Design notebook: a minibinder against an FHA domain-containing protein

The target is an FHA domain-containing protein from Actinomycetota; FHA domains are best known for recognizing phosphothreonine-containing peptides. The surface the binder covers is built mainly from two target strands, around Arg12 to Glu15 and Thr88 to Glu93. Loops flank them: Pro6 to Gly11 on one side, and the stretches around Tyr38, Asn62 to Trp65 and Gly86 to Glu87 on another. The surface is mixed, with greasy side chains (Phe14, Phe23, Val46, Leu90, Phe92) close to charged ones (Arg12, Glu87, Glu89, Arg91, Glu93).

Target sequence: MVIESPSLVHGRVFETGPIAVSFGRASDNSAVLDGDEYASSHHARVESQRDGVWLLDLGSTNGTWLNGARMDGRHRLRDGDLVRVGETELRFERG

The binder is a 65-residue minibinder. Its first strand, Arg3 to Tyr7, lies between the two target strands and forms backbone hydrogen bonds with both. Two helices and their loops cover the neighboring surface.

Starting binder sequence: MRRIVMYSPETLSPLQRRLYRRFARRFVRRRRAERERRGEPPPATGAEDRGAALSAFVSLLEALQ

Modelled complex:
Amino acid sequence: MVIESPSLVHGRVFETGPIAVSFGRASDNSAVLDGDEYASSHHARVESQRDGVWLLDLGSTNGTWLNGARMDGRHRLRDGDLVRVGETELRFERG
Amino acid sequence: MRRIVMYSPETLSPLQRRLYRRFARRFVRRRRAERERRGEPPPATGAEDRGAALSAFVSLLEALQ
Repeated sequence: MVIESPSLVHGRVFETGPIAVSFGRASDNSAVLDGDEYASSHHARVESQRDGVWLLDLGSTNGTWLNGARMDGRHRLRDGDLVRVGETELRFERG
Repeated sequence: MRRIVMYSPETLSPLQRRLYRRFARRFVRRRRAERERRGEPPPATGAEDRGAALSAFVSLLEALQ
């Protein structure tokens, strides 16, 4: 019998439903990045639409990075996509 | 279920956060030295290198489990 070991690192989970998930230092974000000095007050947002889940950069100072490349505007997410916002990593999972 | 999983220095344990700070300092220094050797300009801010450092550290922790 294999005993399941606990993970050494835990992420915070946000479901992508009909309500958008916003990221930034301001307290009105869904995910408040108050410890991330490289994040903008209103940095990025993830929206679920009929045609997929979309990532939007909200005019951030330091940029929103998708799989290592800077993105502007909006971009459709795919399973396993890695997004960086300041000193924060977001991983999109389709389930 | 479609979801976003978020990692940040705040999702690390206090011990891991201390290790991360030392790791990140060295990681950023190495990336700067590599750019300099290649003759590349520094990035406009430190955000890119810090994000890359976090990503690398999380990957290291995942590899240990």

All structures and all verdicts on binding here are computed; nothing has been measured. Each design is compared with the template, the best design so far, which is replaced only when a design is predicted to bind better.

1. The first design carries one mutation, Thr11Ala, in the binder loop between strand 1 and helix 1. It is a much poorer predicted binder than the template. In the template, Thr11 rests against target Arg12. With alanine the model gives no reliable placement, so the new contacts cannot be read. One possible reason is size: the smaller side chain offers Arg12 less to rest against.

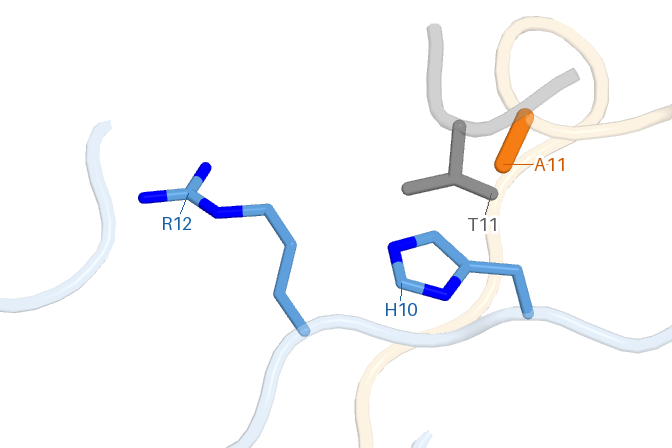
Close-up of Thr11Ala, with the old side chain in gray, the new one in orange, and target residues His10 and Arg12 in blue. Here and below, any dashes link polar atoms that lie close in one sampled model; the text goes by what most predictions agree on, which may be fewer bonds.

2. The next design combines Tyr7Phe, at the end of strand 1, with Thr11Asp in the loop. Binding is predicted to be strongly impaired. Phe7 keeps everything Tyr7 had: contact with target Val9, His10 and Gly11, and the backbone hydrogen bonds with Glu89. Asp11 has no lasting contact with the target, although its negative charge might be expected to suit Arg12. Elsewhere, binder Tyr20 loses its hydrogen bond to Glu87 and its contact there, and Arg3 loses side-chain packing against Glu93. The two mutations cannot be separated, but the visible local loss is at position 11.

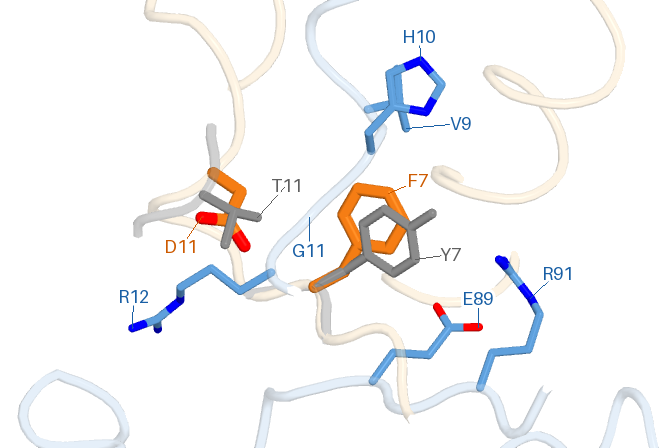
Close-up of Tyr7Phe and Thr11Asp, with target residues Val9, His10, Gly11, Arg12, Glu89 and Arg91.

3. Glu10Thr changes the loop residue just before Thr11. This single mutation makes a much poorer predicted binder. Glu10 only grazes target Gly35, and Thr10 only grazes Asp34, so the direct contacts are too slight to explain the size of the drop. Two contacts vanish elsewhere: Tyr20 no longer lies against Glu87, and Thr45 loses its hydrogen bond to Asn62. The mutation may act indirectly, through the way the binder sits.

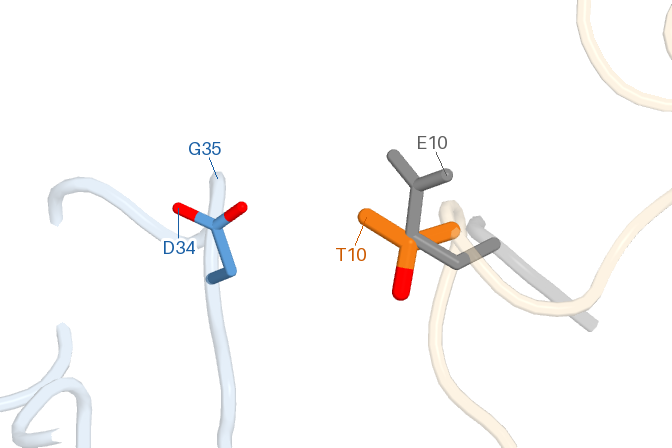
Close-up of Glu10Thr, with target residues Asp34 and Gly35.

4. Thr45Asn is made in the loop leading into helix 2. The design is predicted to improve binding and becomes the template. Thr45 both touches target Asn62 and hydrogen-bonds to it; Asn45 keeps the hydrogen bond but not the packing. The contact list therefore shows no gain. A plausible reason is polarity, since one amide side chain is a natural hydrogen-bonding partner for another.

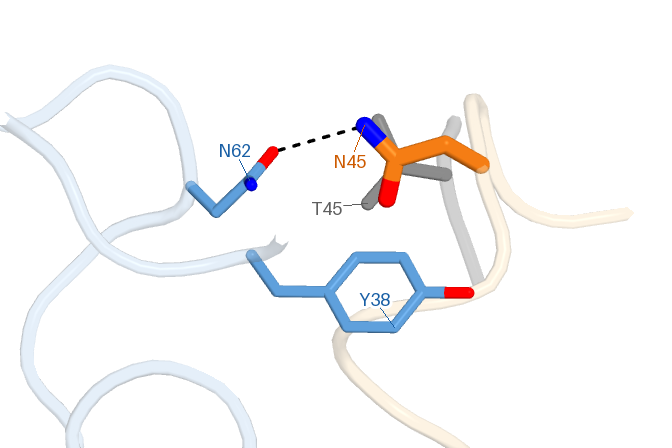
Close-up of Thr45Asn, with target residues Tyr38 and Asn62.

5. Four mutations arrive together: Arg3Asn in strand 1, Gln16Met in helix 1, Gly51Asp in helix 2 and Gln65Ile at the C-terminus. The design is a far poorer predicted binder, and its pose is too uncertain to compare contacts. In the template, Arg3 forms a salt bridge with target Glu93, the side chains of Gln16 and Gln65 hydrogen-bond to the backbone of Leu8, and Gln65 also hydrogen-bonds to Ser7. Gly51 makes only marginal contact near Glu87. Methionine and isoleucine have nonpolar side chains that cannot replace those hydrogen bonds, which may contribute, but no single mutation can be held responsible.

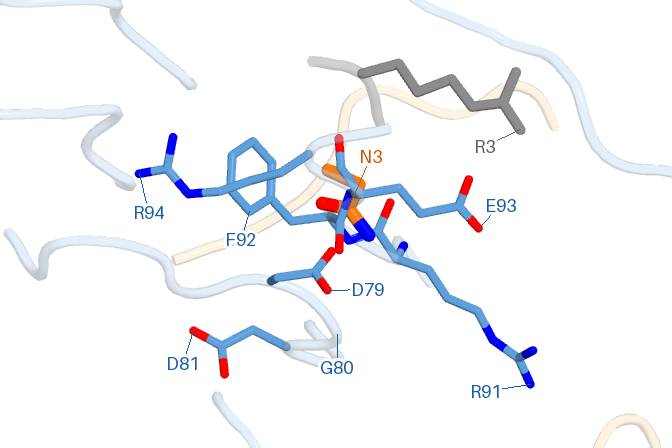
Close-up of Arg3Asn, laid onto the template's pose, with target residues including Arg91, Glu93 and Arg94.

6. Tyr20Ala in helix 1 is paired with Leu64Ile near the end of helix 2. Predicted binding is badly impaired, again without a dependable pose. Tyr20 normally lies against target Glu87 and hydrogen-bonds to it, while Leu64 sits against Leu8. Alanine is too small to reach as tyrosine does and has no hydroxyl, a likely handicap at Glu87. The share due to Leu64Ile remains unknown.

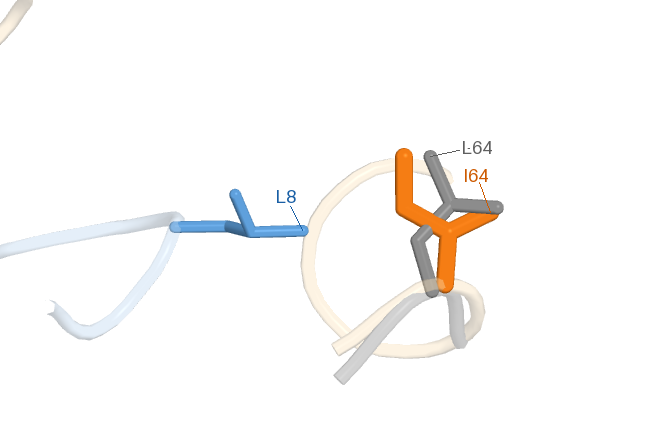
Close-up of Leu64Ile, laid onto the template's pose, with target residue Leu8.

7. Here Arg3Ile in strand 1 is combined with Leu64Ile. The design is a much poorer predicted binder, and the binder shifts on the target. Ile3 takes over contacts that belonged to Ile4: the backbone hydrogen bonds with Phe14 and the packing against Phe23, Val46, Leu90 and Phe92. Met1 likewise takes over the backbone hydrogen bonds with Thr16 from Arg2. The salt bridge to Glu93 is gone, and Ile64 finds no stable contact. The nonpolar Ile3 may be drawn to the greasy patch, pulling the strand out of its former alignment.

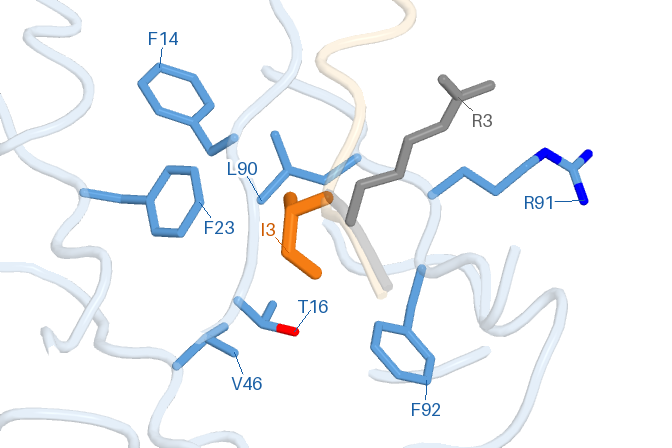
Close-up of Arg3Ile, with target residues including Phe14, Phe23, Val46, Leu90 and Phe92.

8. This design changes Tyr20Phe in helix 1, Ala47Arg and Ser55Asn in helix 2, and Gln65Asn at the C-terminus. It is predicted to bind far less well than the template, and its contacts cannot be trusted. The template has Tyr20 hydrogen-bonded to Glu87, Ala47 against Tyr38 and Asn62, Ser55 hydrogen-bonded to Glu89, and Gln65 at Ser7 and Leu8. Arginine is much larger than alanine and may not fit where Ala47 sits, although the other three mutations could matter as much.

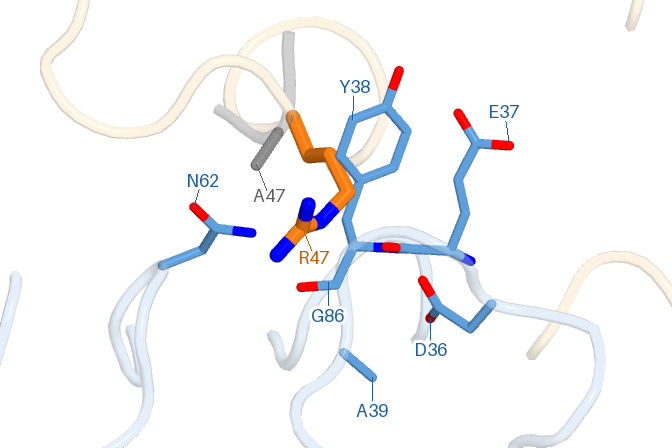
Close-up of Ala47Arg, laid onto the template's pose, with target residues including Tyr38 and Asn62.

9. Val5Thr is a single mutation in the middle of strand 1. Predicted binding is essentially unchanged, and the template stays. Thr5 keeps both the contact with target Gly11 and the backbone hydrogen bonds with Arg91, while neighboring Ile4 also comes to touch Thr16. Valine and threonine are close in size, which probably explains why the exchange is tolerated.

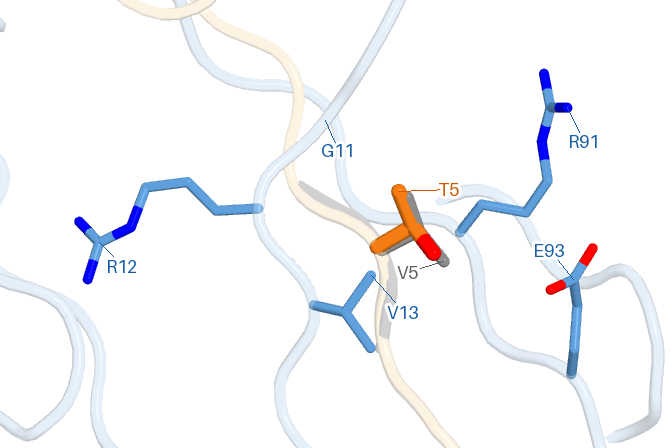
Close-up of Val5Thr, with target residues Gly11, Arg12, Val13, Arg91 and Glu93.

10. Two strand mutations, Ile4Glu and Val5Ala, join two in helix 2, Leu54Lys and Ser55Leu. The result is a much poorer predicted binder with no trustworthy pose. Ile4 is the template's anchor among Phe23, Val46, Leu90 and Phe92. Val5 touches Gly11, Leu54 lies against Glu87 and Thr88, and Ser55 hydrogen-bonds to Glu89. Placing a charged glutamate among greasy side chains is a likely source of trouble, though the design does not isolate it.

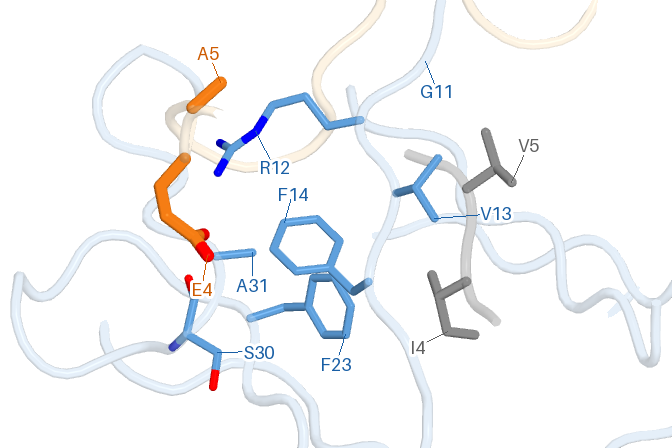
Close-up of Ile4Glu and Val5Ala, with target residues including Gly11, Phe14 and Phe23.

11. Met6Val in strand 1 is combined with Glu62Lys in helix 2. The design is a better predicted binder and becomes the template. Val6 keeps the backbone hydrogen bonds with Arg12 and the packing against Phe14, Phe23 and Leu90, but gives up Met6's contacts with Arg12, Leu33 and Thr88. Glu62 had a salt bridge with target Arg91; Lys62 instead touches Val9 and Arg91, with like charges close together. On charge alone this looks unfavorable, so the contacts do not explain the gain, and the two mutations are not separated.

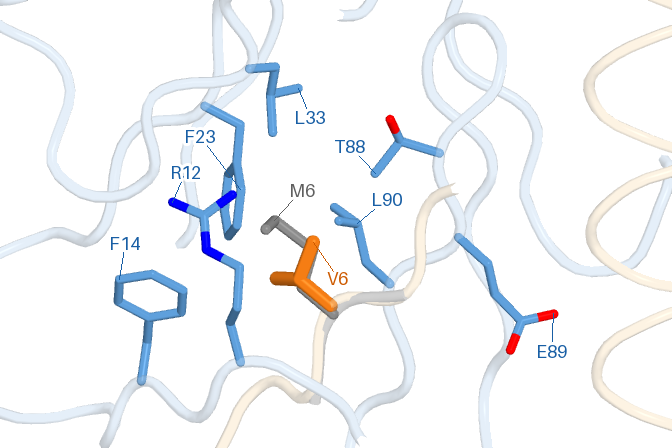
Close-up of Met6Val, with target residues including Arg12, Phe14, Phe23, Leu33 and Leu90.

12. Arg3Glu and Val5Thr both fall in strand 1. Predicted binding is about the same as the template's, which is kept. Glu3 loses the salt bridge with Glu93 and comes near Glu15, a like charge, yet it keeps the backbone hydrogen bonds with Glu93 and touches Val13 and Gly95. Thr5 again holds Gly11 and Arg91. Binder Arg2 gains a salt bridge with target Asp79, which may offset the one lost at position 3.

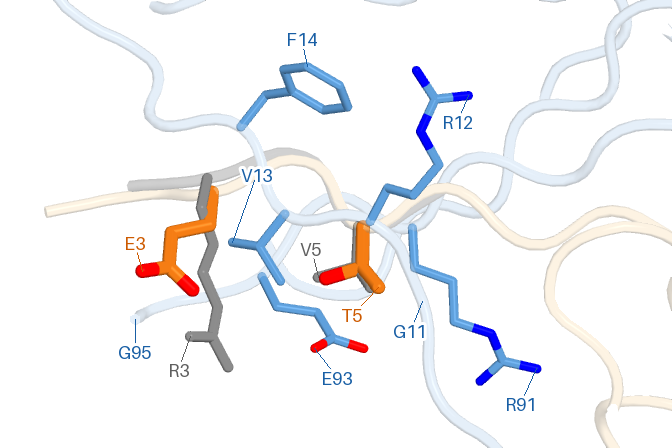
Close-up of Arg3Glu and Val5Thr, with target residues including Gly11, Val13, Arg91, Glu93 and Gly95.

13. Arg3Glu returns, now with Lys62Arg in helix 2. Once more the prediction hardly moves, and the template stays. Glu3 keeps its backbone hydrogen bonds with Glu93, and Arg2 again pairs with Asp79. Arg62 still lies by the like-charged Arg91 but also forms a salt bridge with Glu93. Val6, meanwhile, loses contact with Phe23. The positive charge at position 62 is preserved, which may be why this exchange changes so little.

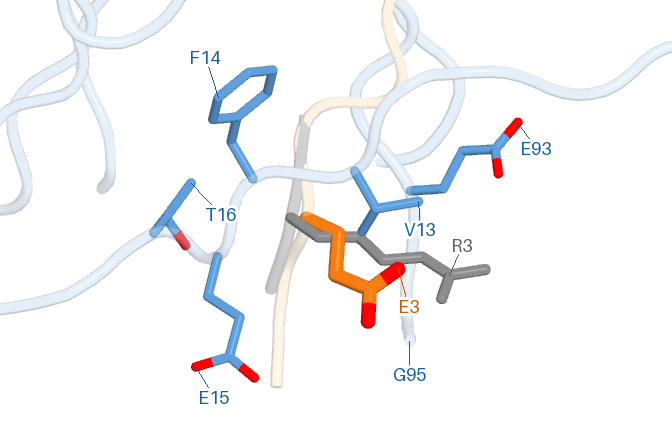
Close-up of Arg3Glu in the design that also carries Lys62Arg, with target residues including Val13, Glu15, Glu93 and Gly95.

14. Arg3Glu is now tested alone. The design is an equivalent predicted binder, so the template is retained. As before, the salt bridge with Glu93 is lost, the backbone hydrogen bonds remain, and Arg2 reaches Asp79. Met1 loses its backbone hydrogen bond with Arg94. This isolates the charge reversal: in this template it is close to neutral, perhaps because one salt bridge replaces another.

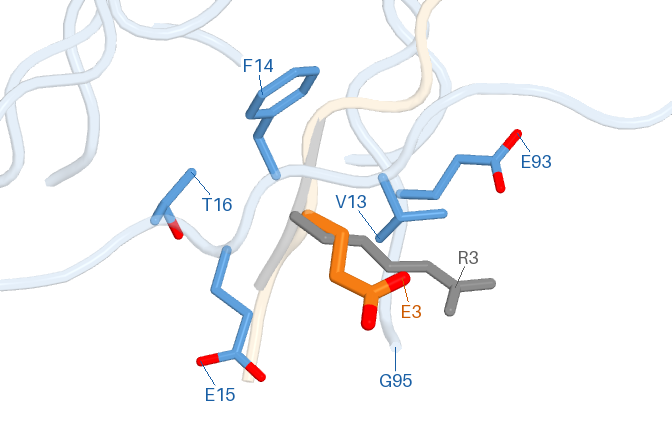
Close-up of Arg3Glu as a single mutation, with target residues including Val13, Glu15, Glu93 and Gly95.

15. Four mutations come together: Val5Thr in strand 1, Ser8Asn in the following loop, Leu54Met in helix 2 and Gln65Ser at the C-terminus. The design is predicted to improve binding and becomes the template. Ser8 was only marginally in contact; Asn8 hydrogen-bonds to target Thr88 and lies against it. Met54 keeps Glu87 but loses Thr88, and Ser65 keeps its hydrogen bond to the backbone of Leu8 while losing the one to Ser7. Asparagine's larger polar side chain offers the clearest new contact, but the gain belongs to the set. Val5Thr alone made no difference in an earlier template.

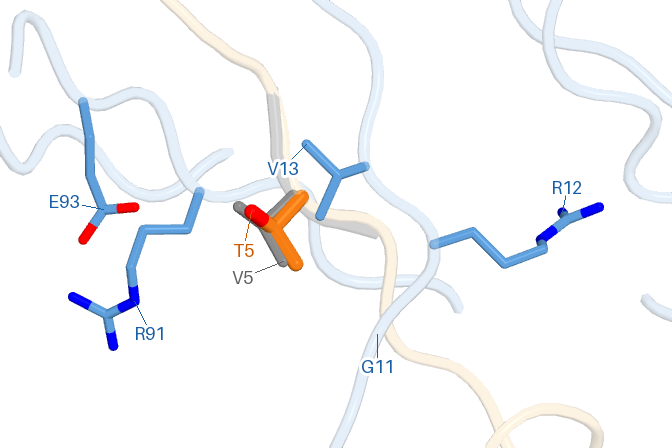
Close-up of Val5Thr, with target residues Gly11, Arg12, Val13, Arg91 and Glu93.

16. Ile4Leu in strand 1 is paired with Met54Phe in helix 2. This design is a much poorer predicted binder. Leu4 keeps the backbone hydrogen bonds with Phe14 and the packing against Phe23, Val46 and Phe92, and adds Thr16 and Val21, but loses Leu90. Val6 loses Leu90 too. Phe54 lies against Glu87 and Glu89, where a nonpolar ring may be a poor match for two acidic side chains. Which mutation costs more is not resolved.

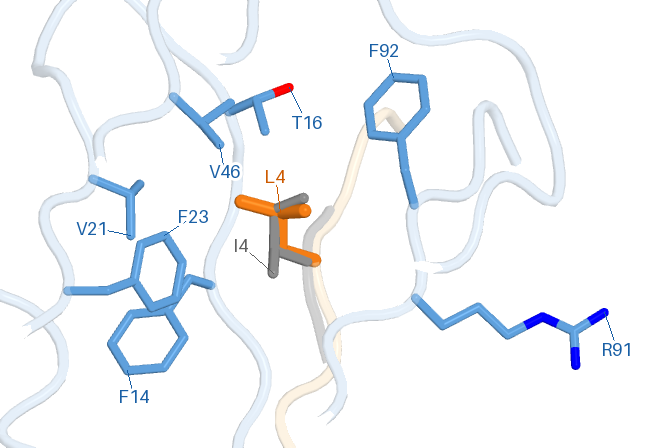
Close-up of Ile4Leu, with target residues including Phe14, Val21, Phe23, Val46 and Phe92.

17. Val58Leu is a single mutation in helix 2. It is predicted to impair binding severely. Val58 sits at the edge of contact with target Val9 and Glu89; Leu58 packs more firmly against Glu89, and Ile4 gains Thr16. More contact does not bring better predicted binding here. The larger leucine may crowd this spot, but the contacts do not settle the matter.

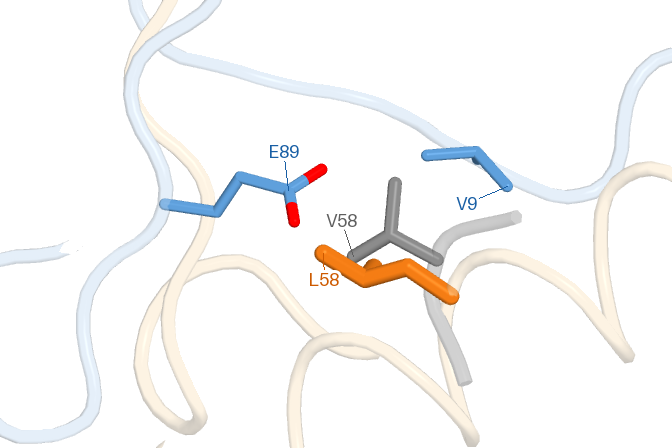
Close-up of Val58Leu, with target residues Val9 and Glu89.

The best design overall is therefore the one from paragraph 15. It is predicted to bind far better than the starting design, from which it differs by Val5Thr, Met6Val, Ser8Asn, Thr45Asn, Leu54Met, Glu62Lys and Gln65Ser.

Final binder sequence: MRRITVYNPETLSPLQRRLYRRFARRFVRRRRAERERRGEPPPANGAEDRGAAMSAFVSLLKALS

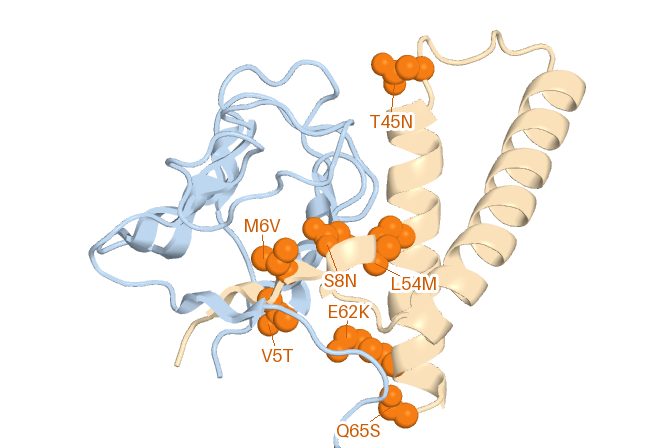
The whole final complex, with the target in pale blue, the binder in pale orange, and the side chains that differ from the start as orange spheres.

What does this target want from a binder? The predictions favor a strand that hydrogen-bonds through its backbone to both target strands, with a nonpolar side chain at position 4 facing Phe23, Val46, Leu90 and Phe92. Isoleucine is the safest choice there; glutamate and leucine both appear only in poor combinations. Position 5 accepts valine or threonine, and position 6 takes valine in a favorable pair. Position 3 tolerates arginine or glutamate.

Around the strand, the predictions favor polar side chains that meet polar partners: asparagine at 45 for Asn62, asparagine at 8 for Thr88 (within a favorable set), and tyrosine at 20 for Glu87. Glutamine or serine serves at 65, where both reach the backbone of Leu8. Lysine or arginine is acceptable at 62 despite nearby Arg91.

The clearest cautions come from single mutations: keep Glu10, Thr11 and Val58, even where their contacts look minor. More tentatively, because the evidence comes from combinations, avoid bulk at Ala47, a nonpolar ring at 54 and isoleucine at 64.